Changes to a minibinder against a Rhizoctonia solani transmembrane protein

The binder covered a mostly helical surface of its target, a transmembrane protein from Rhizoctonia solani. That surface was rich in aliphatic side chains, with some aromatic, polar and charged ones among them. All structures and outcomes here were model predictions, and experiments might show something different.

Target sequence: MIFTTAFVVAAAAVGSSAQSLSSLSASCQAAGAAVLTGPAGTCLGVAGLVNVAMTNSSQSLVSPINNWLASTCAQPACTNGTIDSALGNITSGCESDLNSIGITSGTWSDISDYVKEWYPIGRQVACLKEGNDFCVTKTLQDIENWVGQPLSKNTIKTVVPKLVSTGTEIPSNLTCTDCTHAAYSLIRPHLSESQRGTWDRFVSGQCGSGSGYTDGTTPAGIVQSANAATQGTANGAISTFGAWSTSALLAGVASIAALAL

Starting binder sequence: MRARERFEEIRRRYEELKRETGDPELAYHDYMLNLLLASITAEPDEDEEVLRAWRENAGEAPTRREPVEFRFFMLLAMVLRPILRA

The binder had 86 residues and four helices. Each trial changed the incumbent, the best design up to that point, and was compared with it.

Trial 1 changed E to P at position 43, a loop residue with no lasting target contact. The ranking hardly moved, and the change was dropped. Proline also stayed clear of the target, which probably explains the tolerance, although a few contacts changed elsewhere.

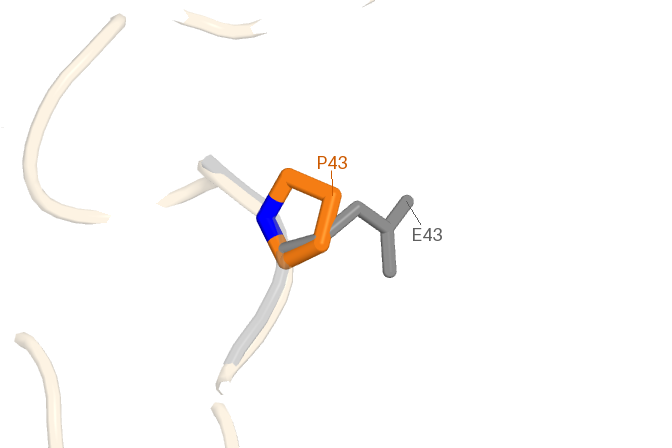
E to P at position 43, old side chain gray and new orange, with no target residue (blue in other close-ups) near enough to draw. Dashes in these pictures mark polar contacts in a single prediction; the text counts only contacts that most of the models share.

Trial 2 changed L to I at position 76 in helix 4, where leucine rested against target A254. The modelled interface deteriorated, and the binder could not be placed reliably, so L76 stayed. Isoleucine branches closer to the backbone and may have fitted the helix less well.

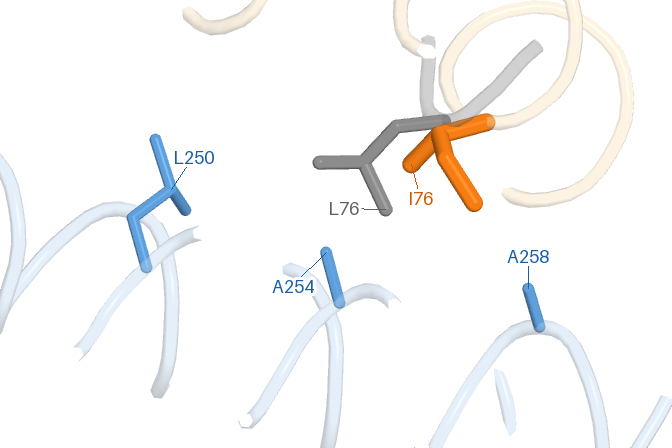
L to I at position 76, with target L250, A254 and A258.

Trial 3 combined R to Q at position 13 in helix 1 with L to R at position 26 in helix 2. The old residues touched target M1 and I2, respectively. The pair ranked lower and was discarded. In a shifted pose, Q13 had no consistent partner, while R26 lay against target T198. Either change could have been responsible.

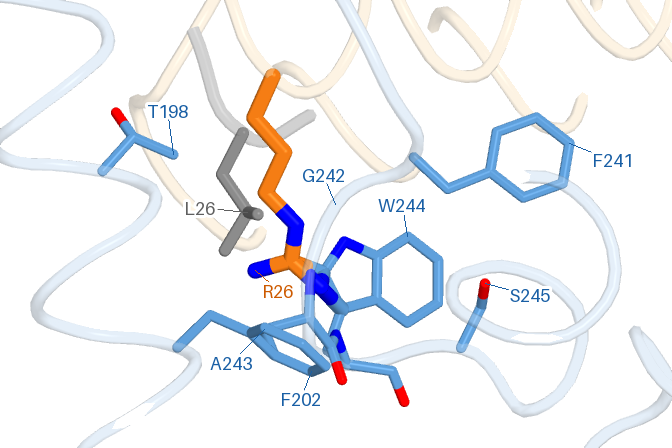
L to R at position 26, with target residues including T198 and F202.

Trial 4 isolated R to Q at position 13, replacing the arginine that met target M1. The result was a predicted loss, and R13 stayed. Glutamine only grazed target S165, the binder moved, and its L84 lost target K153 and I156. Arginine's reach or charge seemed to matter, and this change could account for the previous loss.

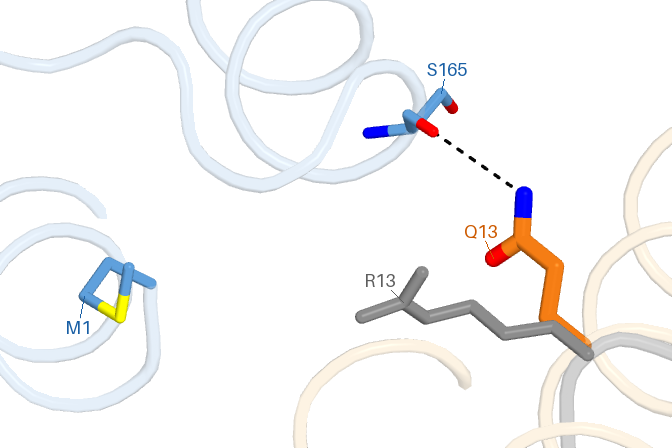
R to Q at position 13, with target M1 and S165.

Trial 5 paired D to G at position 45, a loop site without a steady partner, with V to P at position 79, where helix 4 brushed target A258. The pair was computed to be unfavorable and was dropped. No dependable pose emerged. Glycine can loosen a loop and proline can disrupt a helix, but their effects were not separated.

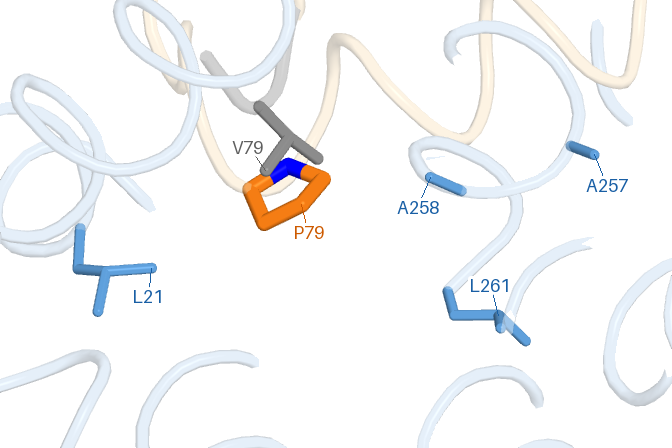
V to P at position 79, with target L21, A257, A258 and L261.

Trial 6 changed F to Y at position 73 in helix 4, whose ring sat against target S247. The modelled interaction got weaker, so F73 remained. The binder's placement became uncertain, leaving no contacts to interpret. Perhaps the added hydroxyl was hard to accommodate.

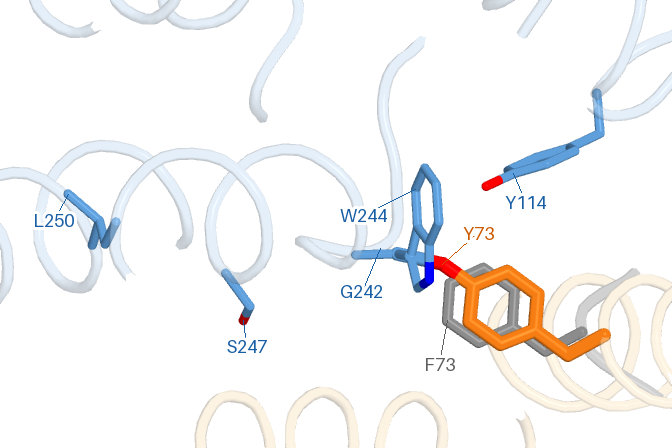
F to Y at position 73, with target residues including Y114, W244 and S247.

Trial 7 changed I to V at position 40 in helix 2, which lightly touched target A12. The design ranked about level, and the incumbent stood. Valine lost that touch, the pose moved, and binder L37 left target V9, suggesting that neither contact was essential.

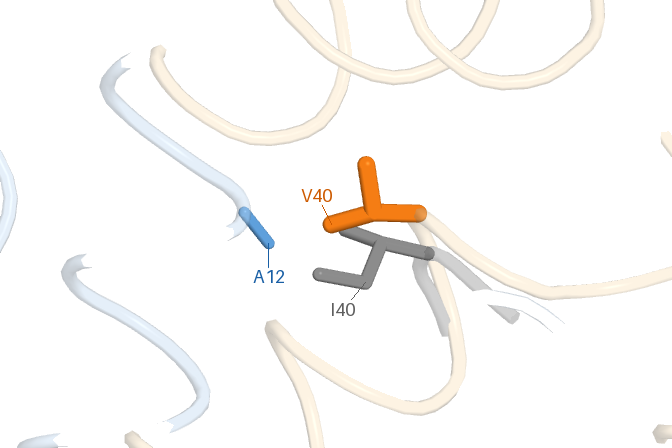
I to V at position 40, with target A12.

Trial 8 combined D to K at position 30 in helix 2 with P to A at position 82 in helix 4. The aspartate lay against target I2, and the proline had no regular partner. The modelled interface improved, and both changes entered the incumbent. K30 met target F202, while A82 skimmed target A11 and L21. The binder resettled: its I10 reached target V164, its E25 hydrogen-bonded to target S194 and T198, and helix 2 gave up contacts with target I2 and V9. Lysine's long hydrocarbon stem may suit an aromatic neighbor, and alanine may have steadied the helix, but neither was tested alone.

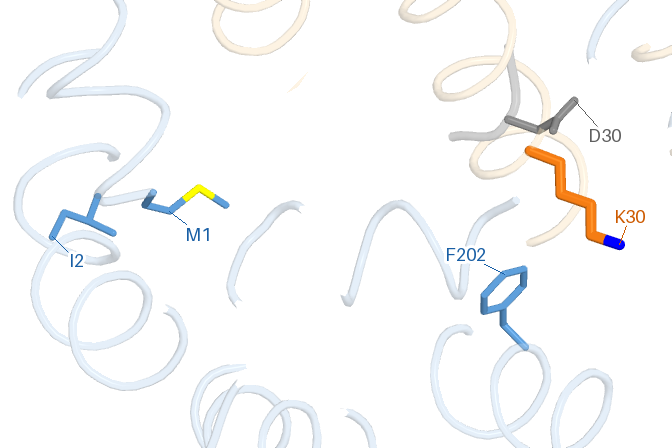
D to K at position 30, with target M1, I2 and F202.

Trial 9 changed L to G at position 51 in helix 3 and M to Q at position 78 in helix 4. Both old residues leaned on target I101. There was no clear predicted gain or loss, and neither change was kept. G51 lost the contact, whereas Q78 held it. As the pose shifted, binder R13 gained hydrogen bonds to the backbone of target V164 and S165, possibly offsetting the lost packing.

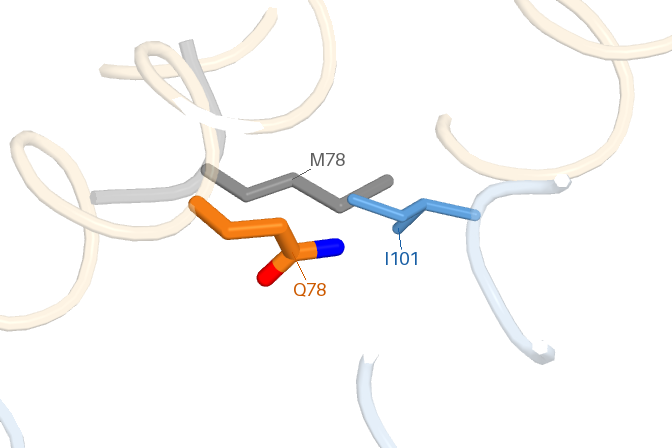
M to Q at position 78, with target I101.

Trial 10 changed M to Q at position 74, another helix 4 residue resting on target I101. The design ranked higher and became the incumbent. Glutamine hydrogen-bonded to that residue's backbone. In the adjusted pose, binder L75 gained target I111, although binder I10 left target V164 and binder R71 lost a hydrogen bond to target G102. Glutamine has about methionine's reach, and its amide probably helped by satisfying an exposed backbone group.

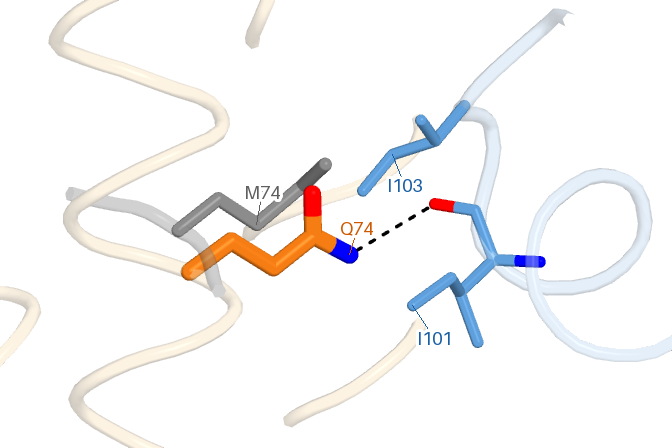
M to Q at position 74, with target I101 and I103.

Trial 11 joined T to S at position 41 in helix 2 with A to V at position 86, the binder's C-terminus. Threonine nestled among target I156, K157, V160 and P161. Alanine touched target A53, and its backbone hydrogen-bonded to target K153. The modelled interaction got weaker, and both changes were rejected. Serine retained only target P161, valine made glancing contacts without the hydrogen bond, and binder L84 lost its links to target K153 and K157. Threonine's methyl may have filled a hollow, or valine may have crowded the terminus.

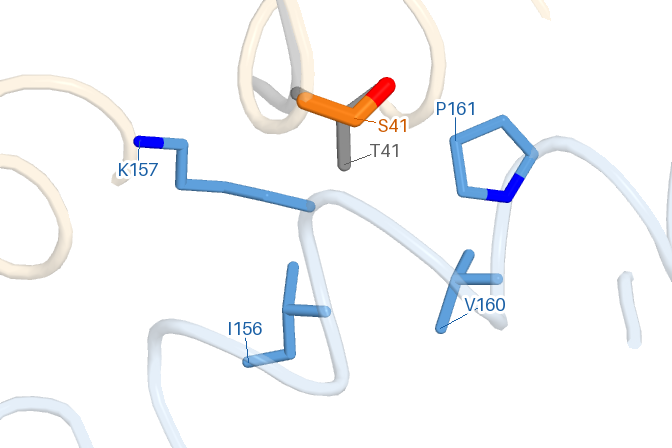
T to S at position 41, with target I156, K157, V160 and P161.

Trial 12 made V to P at position 79 alone. By then, this valine lay against target F7, V8 and A11. The change was computed to be roughly neutral and was not adopted. Proline kept target F7 and A11, while a shift brought helix 1 against target P161 and V164. This tolerance cast suspicion on the glycine in trial 5, although the incumbent had since changed.

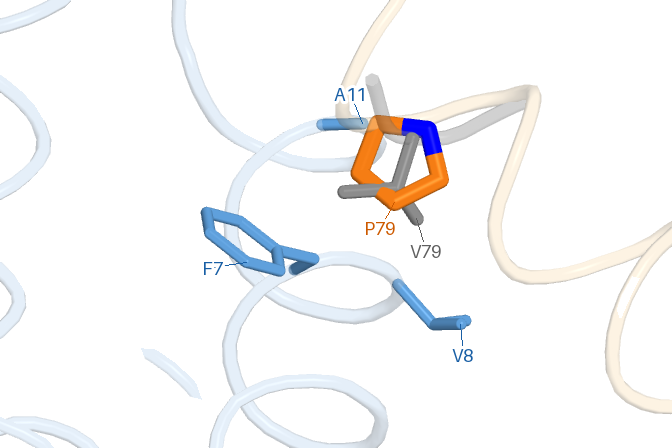
V to P at position 79, with target F7, V8 and A11.

Trial 13 changed E to I at position 9 in helix 1, where glutamate had no persistent target contact. A predicted gain followed, and the change was carried forward. Isoleucine only brushed target S165, but nearby binder R6 settled against target P161 and V164 and hydrogen-bonded to the backbone of that proline. The benefit may have been indirect, with removal of a negative neighbor freeing the arginine to face the target.

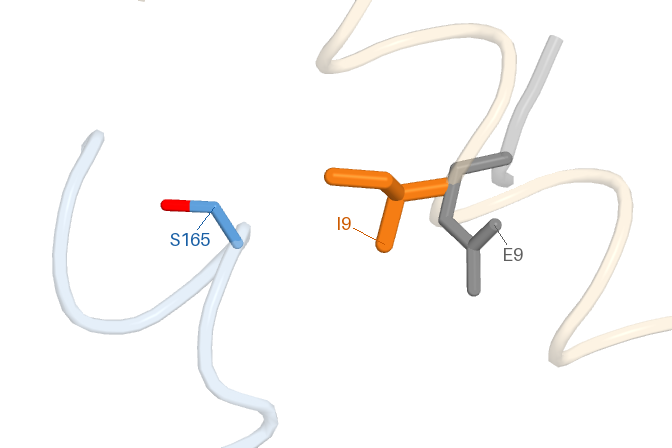
E to I at position 9, with target S165.

Trial 14 changed E to F at position 69 in helix 4, which just reached target Y114. The modelled interface fared about the same, so glutamate stayed. Despite a shift in pose, phenylalanine made equally slight contact, apparently gaining little from having another ring nearby.

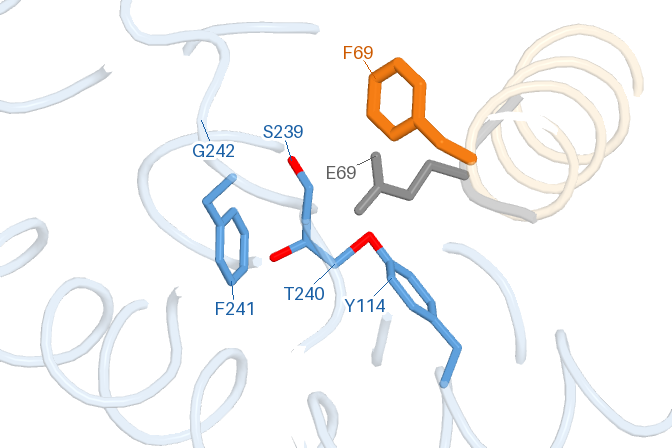
E to F at position 69, with target residues including Y114 and F241.

Trial 15 combined M to F at position 1, at the binder's N-terminus, with H to W at position 29 in helix 2. The old residues contacted target S165 and W199, respectively. The ranking was essentially unchanged, and the incumbent remained. Both contacts survived and tryptophan added target F202, but the pose moved and binder R6 lost its hydrogen bond to target P161. These effects may have cancelled.

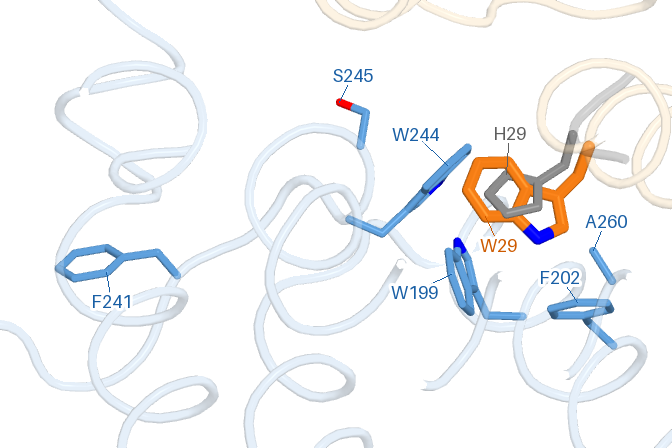
H to W at position 29, with target residues including W199 and F202.

The best design came from trial 13 and ranked far higher than the start, with a confidently predicted interface. It carried E to I at position 9, D to K at position 30, M to Q at position 74 and P to A at position 82.

Final binder sequence: MRARERFEIIRRRYEELKRETGDPELAYHKYMLNLLLASITAEPDEDEEVLRAWRENAGEAPTRREPVEFRFFQLLAMVLRAILRA

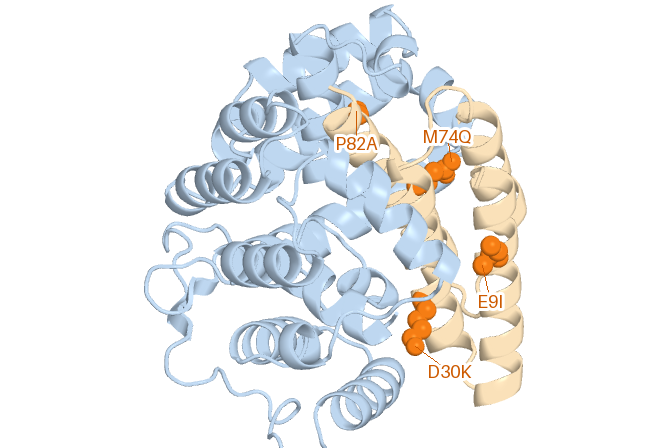
The final complex, target pale blue and binder pale orange, with side chains that differ from the start as orange spheres.

For this target, the predictions favored nonpolar packing supported by hydrogen bonds to the target's backbone. Binder helix 4 supplied much of the packing, with V68, F72 and L75 along target I103, I111, Y114 and V115, and V79 and I83 around target F7. Binder L37, T41 and L84 covered the target helix from K153 to V164, while binder L26, H29 and K30 met the rings of target W199 and F202. Long polar side chains provided hydrogen bonds: arginines at positions 6 and 13 to target P161, V164 and S165, and arginine at 71 and glutamine at 74 around target I101. The predictions also favored isoleucine over glutamate at binder position 9, and lysine at 30 together with alanine at 82.

They disfavored glutamine at 13, even the conservative swaps to tyrosine at 73 or isoleucine at 76, and serine at 41 paired with valine at 86. Glycine at 45 with proline at 79 also ranked lower, and the larger aromatic side chains tried at 1, 29 and 69 offered no predicted advantage.